A nanobody against bacterial ribosomal protein bS6

Let's begin with a tryptophan, whose broad ring sits on a strand of bS6, a protein of the small ribosomal subunit in bacteria. This protein is our target, and our binder is a nanobody of 125 residues.

Here is the target: MNTYETVLIASSKLADNSVLDLQKKIETVLNKHQGKITQWDDWGNRKLSYKIKKENTGHYVCMNYTASPTVIRELEQSLKFNDDILKYLTIRLKGEKQ

And here is the starting design: QVQLVESGGGSVQAGGSLRLSCAASGNTSSINVMGWFRQGPGKEREGVASIVLELGLIYYTDSVKGRFTISQDNAKNTIYLQMNSLKPEDTAMYFCAGAHRFLPGPLPAGSVDYWGRGTQVTVSS

Predicted complex (target, then binder):
């Protein structure tokens, strides 16, 4: 069980309830394998530094979550093939250096 | 270990331009966000601009929007801050910062993992 942080950029053309549907879909994937979203930070629409899929604006969300290593692959496949996701980036958070 | 080395500071008249550079070396794969902070006389250190390196997500504090531009060099782990239309209130020590975590808004100083030594920018009227 590891801690991860993912920034995702969704199409800015989505209605607000479609962002909630995205969150629910991600929760469903994580919950199948005892994972959990621990924080969901909606950063709103922001100008992109370059066009992605012909859009200049994206809806940014940063989420923190726990997942097994095998679940993270399934989650990223779900994000990769979702037409409403313009881009995403995941990092693994290790325990604090103490 | 990561080292951040700034360059490009100096003195300039109001309305002028300067370009700061910050080169990261060492274990740079641990850096996901880089940016610039500044600390003026008698003020706390404040975030000026940041970039999420892989995503290209950029933040500017309001007082520099439209005047400053942050950018990055592809393979060299270097960021730049192009500062145009400089004002005396931009006078400060400018610090390069690097962070492990994603923070697309103002990068809190407490979230910074690596600091540069700083470079002085002085803008005279």
């Amino acid at each position: 069980m590891n801690t991860y942080e993912t920034v995702l950029i969704a199409s800015s053309k989505l209605a607000d309830n479609s962002v909630l549907d995205l969150q629910k879909k991600i929760e469903t994937v994580l919950n199948k394998h005892q994972g959990k979203i621990t924080q969901w930070d909606d950063w709103g629409n922001r100008k992109l530094s370059y066009k992605i899929k012909k859009e200049n604006t994206g809806h940014y969300v940063c989420m923190n979550y726990t997942a097994s290593p095998t679940v993270i692959r399934e989650l990223e496949q779900s994000l990769k093939f979702n037409d409403d996701i313009l881009k995403y980036l995941t990092i693994r958070l290790k325990g604090e250096k103490q | 270990q990561v080292q951040l080395v700034e360059s490009g500071g100096g003195s300039v008249q109001a309305g002028g331009s300067l370009r700061l550079s910050c080169a990261a070396s060492g274990n740079t794969s641990s850096i996901n966000v880089m940016g610039w902070f500044r600390q003026g006389p008698g003020k706390e250190r404040e975030g000026v601009a940041s970039i999420v390196l892989e995503l290209g997500l950029i933040y500017y504090t309001d007082s520099v929007k439209g005047r400053f531009t942050i950018s990055q060099d592809n393979a060299k782990n270097t960021i730049y801050l192009q500062m145009n239309s400089l004002k005396p209130e931009d006078t400060a020590m400018y610090f390069c910062a690097g962070a492990h975590r994603f923070l697309p808004g103002p990068l809190p100083a407490g979230s910074v993992d690596y600091w540069g030594r700083g470079t002085q920018v002085t803008v005279s009227s």

All the structures and binding outcomes you'll meet are computed, and none is measured. Residues are numbered sequentially along each chain, with no antibody scheme. At each step we compare a variant with the best design so far, which I'll call the reference. Our first reference is the starting design, which cannot be placed reliably on the target.

1. We start with N32K in the binder's CDR1 loop and F102P in CDR3. Their predicted effect on binding is negative. One adds a charge and the other trades an aromatic ring for proline, but neither design has a dependable position on the target, so contacts can't tell us why.

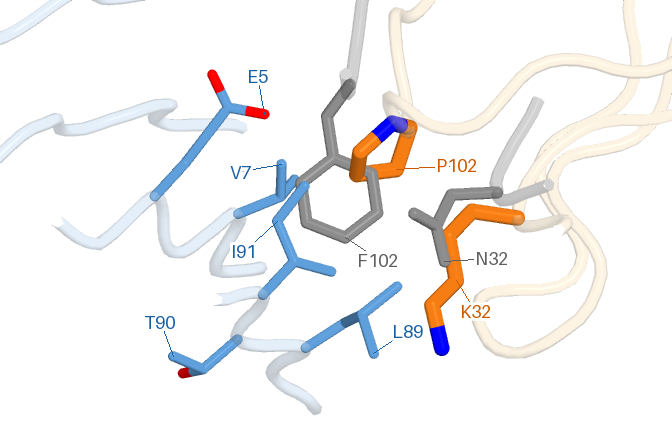
F102P and N32K, with target Glu5, Val7, Leu89 and Ile91; old side chains are gray, new ones orange and target residues blue. Each close-up shows one of several predicted models, with close polar atoms joined by dashes; a bond that most other predictions lack is treated as absent in the text.

2. Once G56V in CDR2 and R101G in CDR3 are introduced, the binder is predicted to be neither tighter nor weaker. Its Val56 grazes target Ser49 and Tyr50, and its Gly101 brushes target Glu5 and Ile91. Such glancing contacts presumably add little, and we keep the starting design.

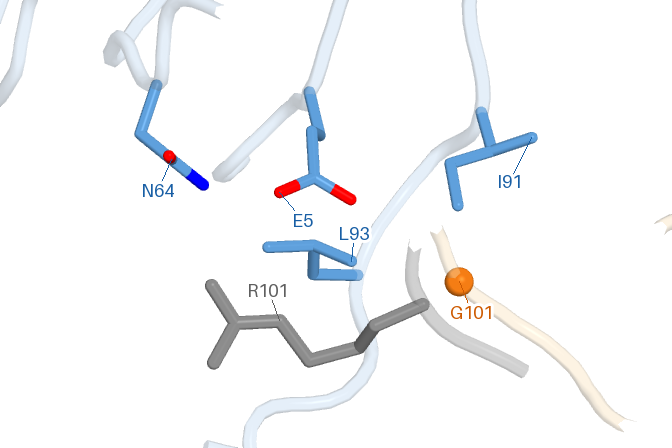
R101G, with target Glu5, Asn64, Ile91 and Leu93.

3. The variant with E54Y and L55F, both in CDR2, gains a great deal of predicted affinity. Now we have a definite interface. Binder Tyr54 lies against target Lys87 and Leu89, with a backbone hydrogen bond to that lysine. Binder Phe55 settles among target Val7, Ile9, Tyr60, Lys87, Tyr88 and Leu89. Aromatic rings plausibly suit this largely hydrophobic face of the strands, though we can't divide the credit between them. Both changes enter the reference.

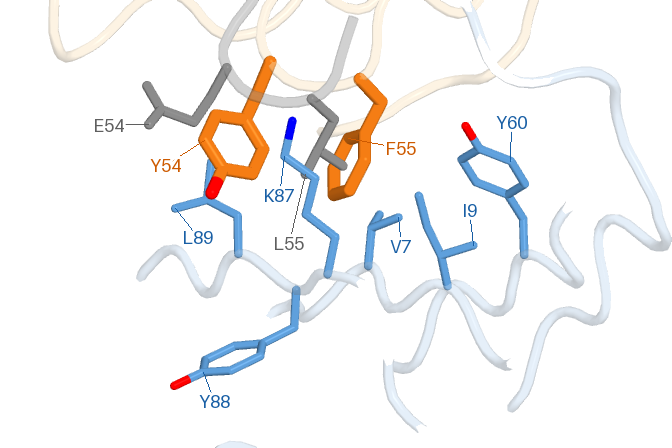
E54Y and L55F, with target Val7, Ile9, Tyr60, Lys87, Tyr88 and Leu89.

4. Modelled with the target, the variant carrying Y54F and L57H in CDR2 seems a far weaker binder. In the reference, binder Tyr54 meets target Lys87 and Leu89, and binder Leu57 rests against target Arg46 and Trp43, our opening tryptophan. The variant has no reliable placement. Polar histidine may be a poor substitute for leucine, but the loss of the tyrosine's hydroxyl comes with it.

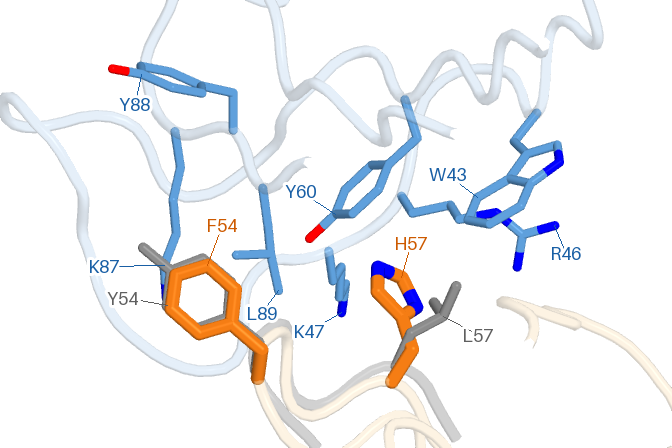
Y54F and L57H, with target Trp43, Arg46, Lys87 and Leu89.

5. Here's what H100R in CDR3 does: it lowers predicted affinity. Binder His100 sits against target Ile91 and hydrogen-bonds to the backbone of target Arg92. Arginine loses that bond and only skims the isoleucine, which suggests that a long, charged chain fits here less well than a ring.

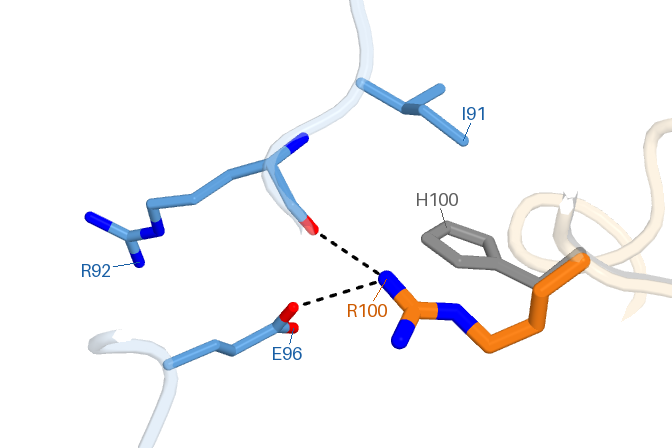
H100R, with target Ile91, Arg92 and Glu96.

6. The effect of F55H on predicted binding is strongly negative. Binder Phe55 fills the patch around target Val7, Ile9 and Tyr60, and with histidine there the binding position becomes uncertain. This change comes alone, so we can infer that being a ring isn't enough: the patch seems to need a nonpolar one.

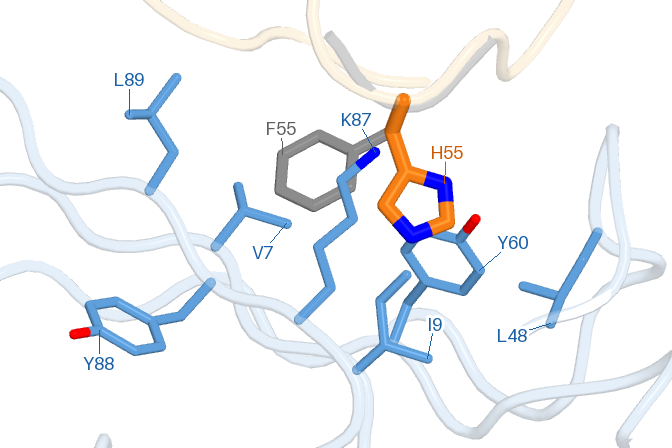
F55H laid onto the reference's pose, with target Val7, Ile9, Tyr60 and Leu89.

7. Once F55W and L57S go into CDR2, the binder is expected to be much weaker. We can no longer place it, so neither binder Phe55's hydrophobic contacts nor binder Leu57's contacts with target Trp43 and Arg46 have a clear replacement. Tryptophan may be too bulky, serine too small and polar, or both.

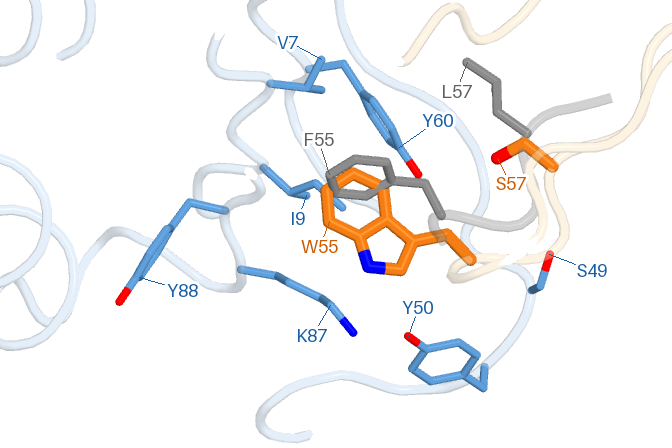
F55W and L57S, with target Val7, Ile9, Ser49, Tyr50 and Tyr60.

8. The P104M variant, changed in CDR3, roughly keeps its predicted affinity. Binder Pro104 leans on target Trp43, and the longer methionine reaches target Arg46 as well. Meanwhile binder Leu57 loses that same arginine, so the gain and loss may cancel. The reference keeps its proline.

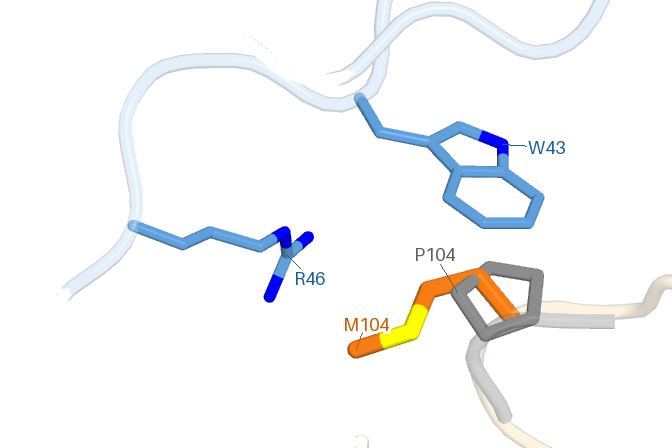
P104M, with target Trp43 and Arg46.

9. With V52I and Y54F in CDR2, the modelled variant appears to bind more strongly. Binder Val52 has no consistent partner, whereas isoleucine, one carbon larger, reaches target Trp43. Binder Phe54 keeps the tyrosine's backbone bond to target Lys87 and its packing against target Lys87 and Leu89. The added hydrophobic contact is a plausible cause, though it isn't tested alone. Seeing Y54F tolerated here also points suspicion at L57H in step 4. We carry both V52I and Y54F forward.

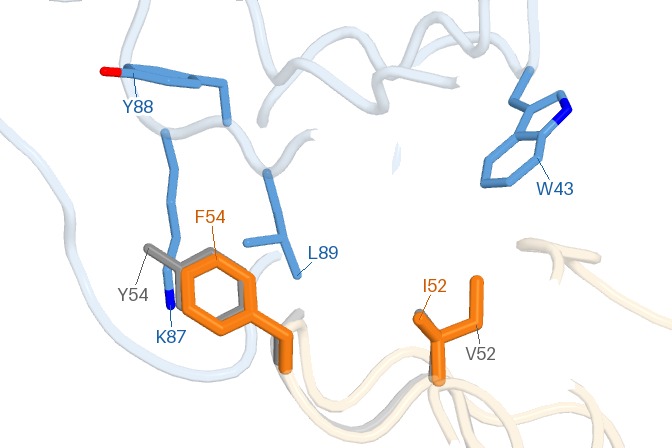
V52I and Y54F, with target Trp43, Lys87, Tyr88 and Leu89.

10. Here's what R101I and P104W in CDR3 do together: they reduce computed affinity. Binder Arg101 forms a salt bridge with target Glu5 and lies along target Leu93. Isoleucine has no charge to offer, and makes only faint contact with those two and target Ile91. Binder Trp104 keeps the proline's contact with target Trp43 and adds target Arg46. The lost salt bridge looks the likelier cause, but we can't separate the two changes.

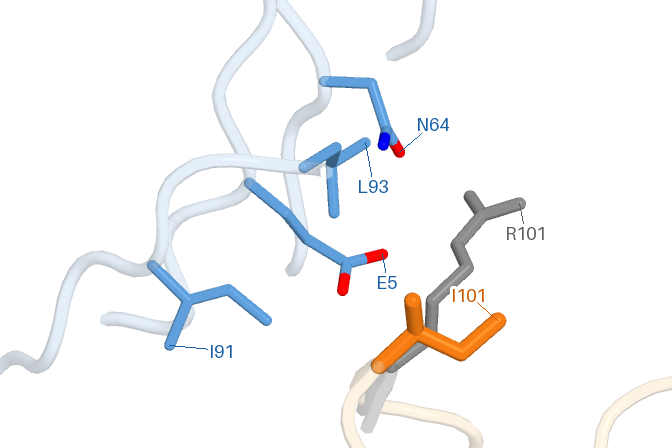
R101I, with target Glu5, Asn64, Ile91 and Leu93.

11. F54Q has a large negative effect on predicted binding. Glutamine keeps the backbone bond to target Lys87 and the contact with target Leu89, but stops packing against the lysine. Elsewhere, binder Phe55 gains a backbone bond to target Ser49, while binder His100 loses its bond to target Arg92. A ring lying along the lysine's carbon chain may help to seat both loops.

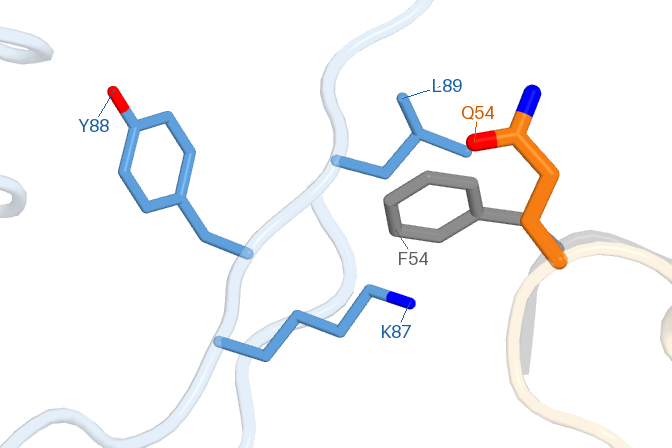
F54Q, with target Lys87, Tyr88 and Leu89.

12. Once we introduce F55A in CDR2 and F102S in CDR3, predicted binding becomes far weaker. Of the whole hydrophobic patch, binder Ala55 retains only target Tyr60. Binder Ser102 keeps a backbone bond to target Glu5 but gives up the ring's packing against target Glu5, Val7, Leu89 and Ile91. Binder His100 also lets go of target Ile91 and Arg92. Binder Phe54 picks up target Val7, apparently small compensation for two missing rings.

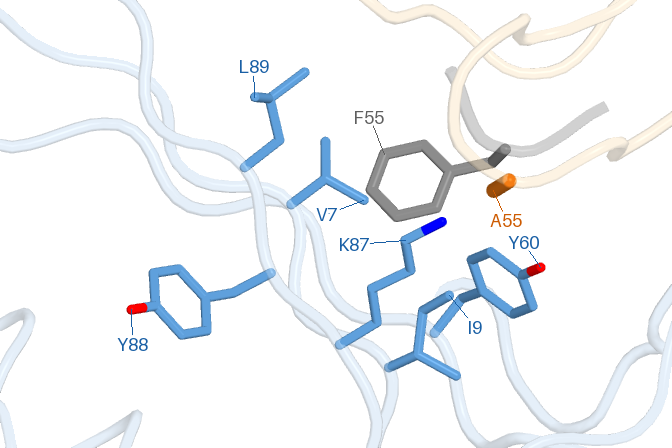
F55A, with target Val7, Ile9, Tyr60 and Leu89.

13. The variant with L57Y in CDR2 and R101N in CDR3 loses much of its predicted affinity. Binder Tyr57 touches target Trp43, Arg46 and Tyr60, as the leucine does in the current reference. It even adds a hydrogen bond to that arginine, and binder Ile58 gains a backbone bond there too. But binder Asn101 loses the salt bridge, and hardly reaches target Glu5, Ile91 and Leu93. As in step 10, the charge pair may matter more than the added contacts, although tyrosine could carry its own cost.

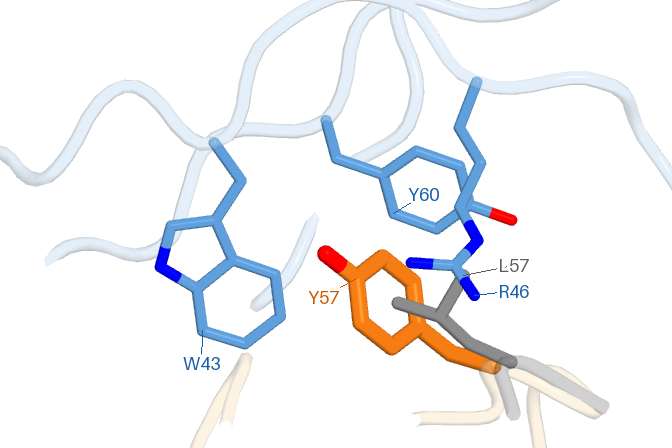
L57Y, with target Trp43, Arg46 and Tyr60.

14. The L103S variant, modelled in the complex, is seemingly a stronger binder. Leucine and serine at this CDR3 position both just graze target Trp43, so the contacts don't explain the gain. Serine joins the reference.

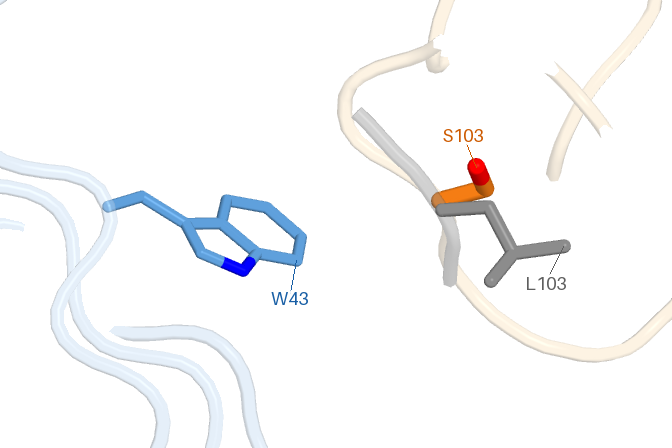
L103S, with target Trp43.

15. Here's what F55W in CDR2 and H100M in CDR3 do: they sharply lower predicted affinity. In the reference, binder Phe55 occupies its patch and has a backbone bond to target Ser49, while binder His100 holds target Ile91 and Arg92. The variant finds no trustworthy position. That echoes step 7 and suggests tryptophan is too large, though each time a second change accompanies it.

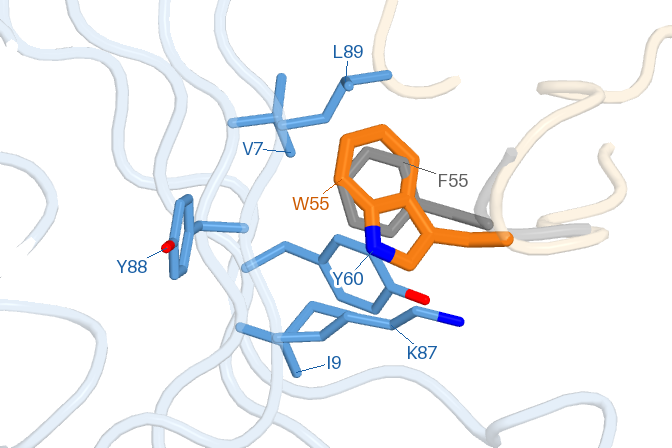
F55W, with target Val7, Ile9, Tyr60 and Tyr88.

16. The predicted effect of H100F is about neutral. Phenylalanine gives up histidine's hydrogen bond to the backbone of target Arg92, but lies against both that residue and target Ile91. Packing may make up for the missing bond, and the reference keeps histidine.

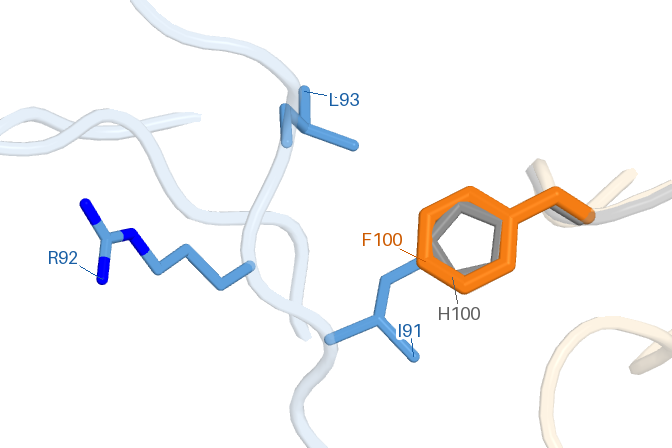
H100F, with target Ile91, Arg92 and Leu93.

Our best design, then, is the one from step 14. It differs from the start by V52I, E54F, L55F and L103S, and it is predicted to bind far better, with a confidently modelled interface.

Here is its sequence: QVQLVESGGGSVQAGGSLRLSCAASGNTSSINVMGWFRQGPGKEREGVASIILFFGLIYYTDSVKGRFTISQDNAKNTIYLQMNSLKPEDTAMYFCAGAHRFSPGPLPAGSVDYWGRGTQVTVSS

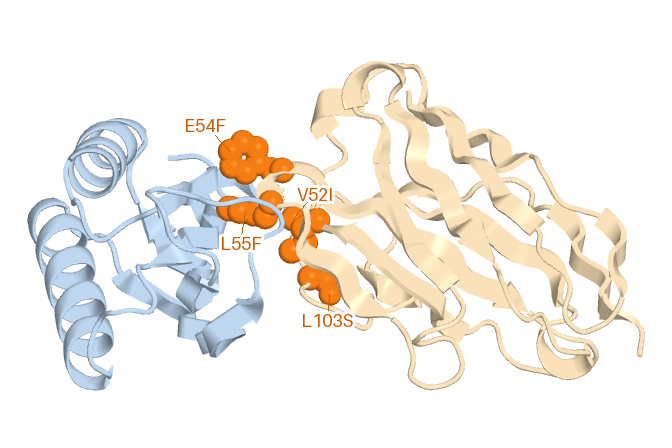
The whole final complex, with the target pale blue, the binder pale orange and the side chains that differ from the start as orange spheres.

So what does this target want? The predictions favor hydrophobic cover for its strands, centred on binder Phe55 among target Val7, Ile9, Tyr60 and Leu89. They favor an aromatic ring at binder position 54, against target Lys87, and the best design surrounds target Trp43 with its nonpolar Ile52, Leu57 and Pro104.

In the binder's CDR3, they favor histidine or phenylalanine at 100, and serine over leucine at 103. They also support keeping binder Arg101 paired with target Glu5, and binder Phe102 against target Val7, Leu89 and Ile91, though that evidence comes from paired changes.

They argue most clearly against histidine at binder position 55, glutamine at 54 and arginine at 100. With less certainty, they warn against shrinking or enlarging binder Phe55 and against replacing binder Leu57.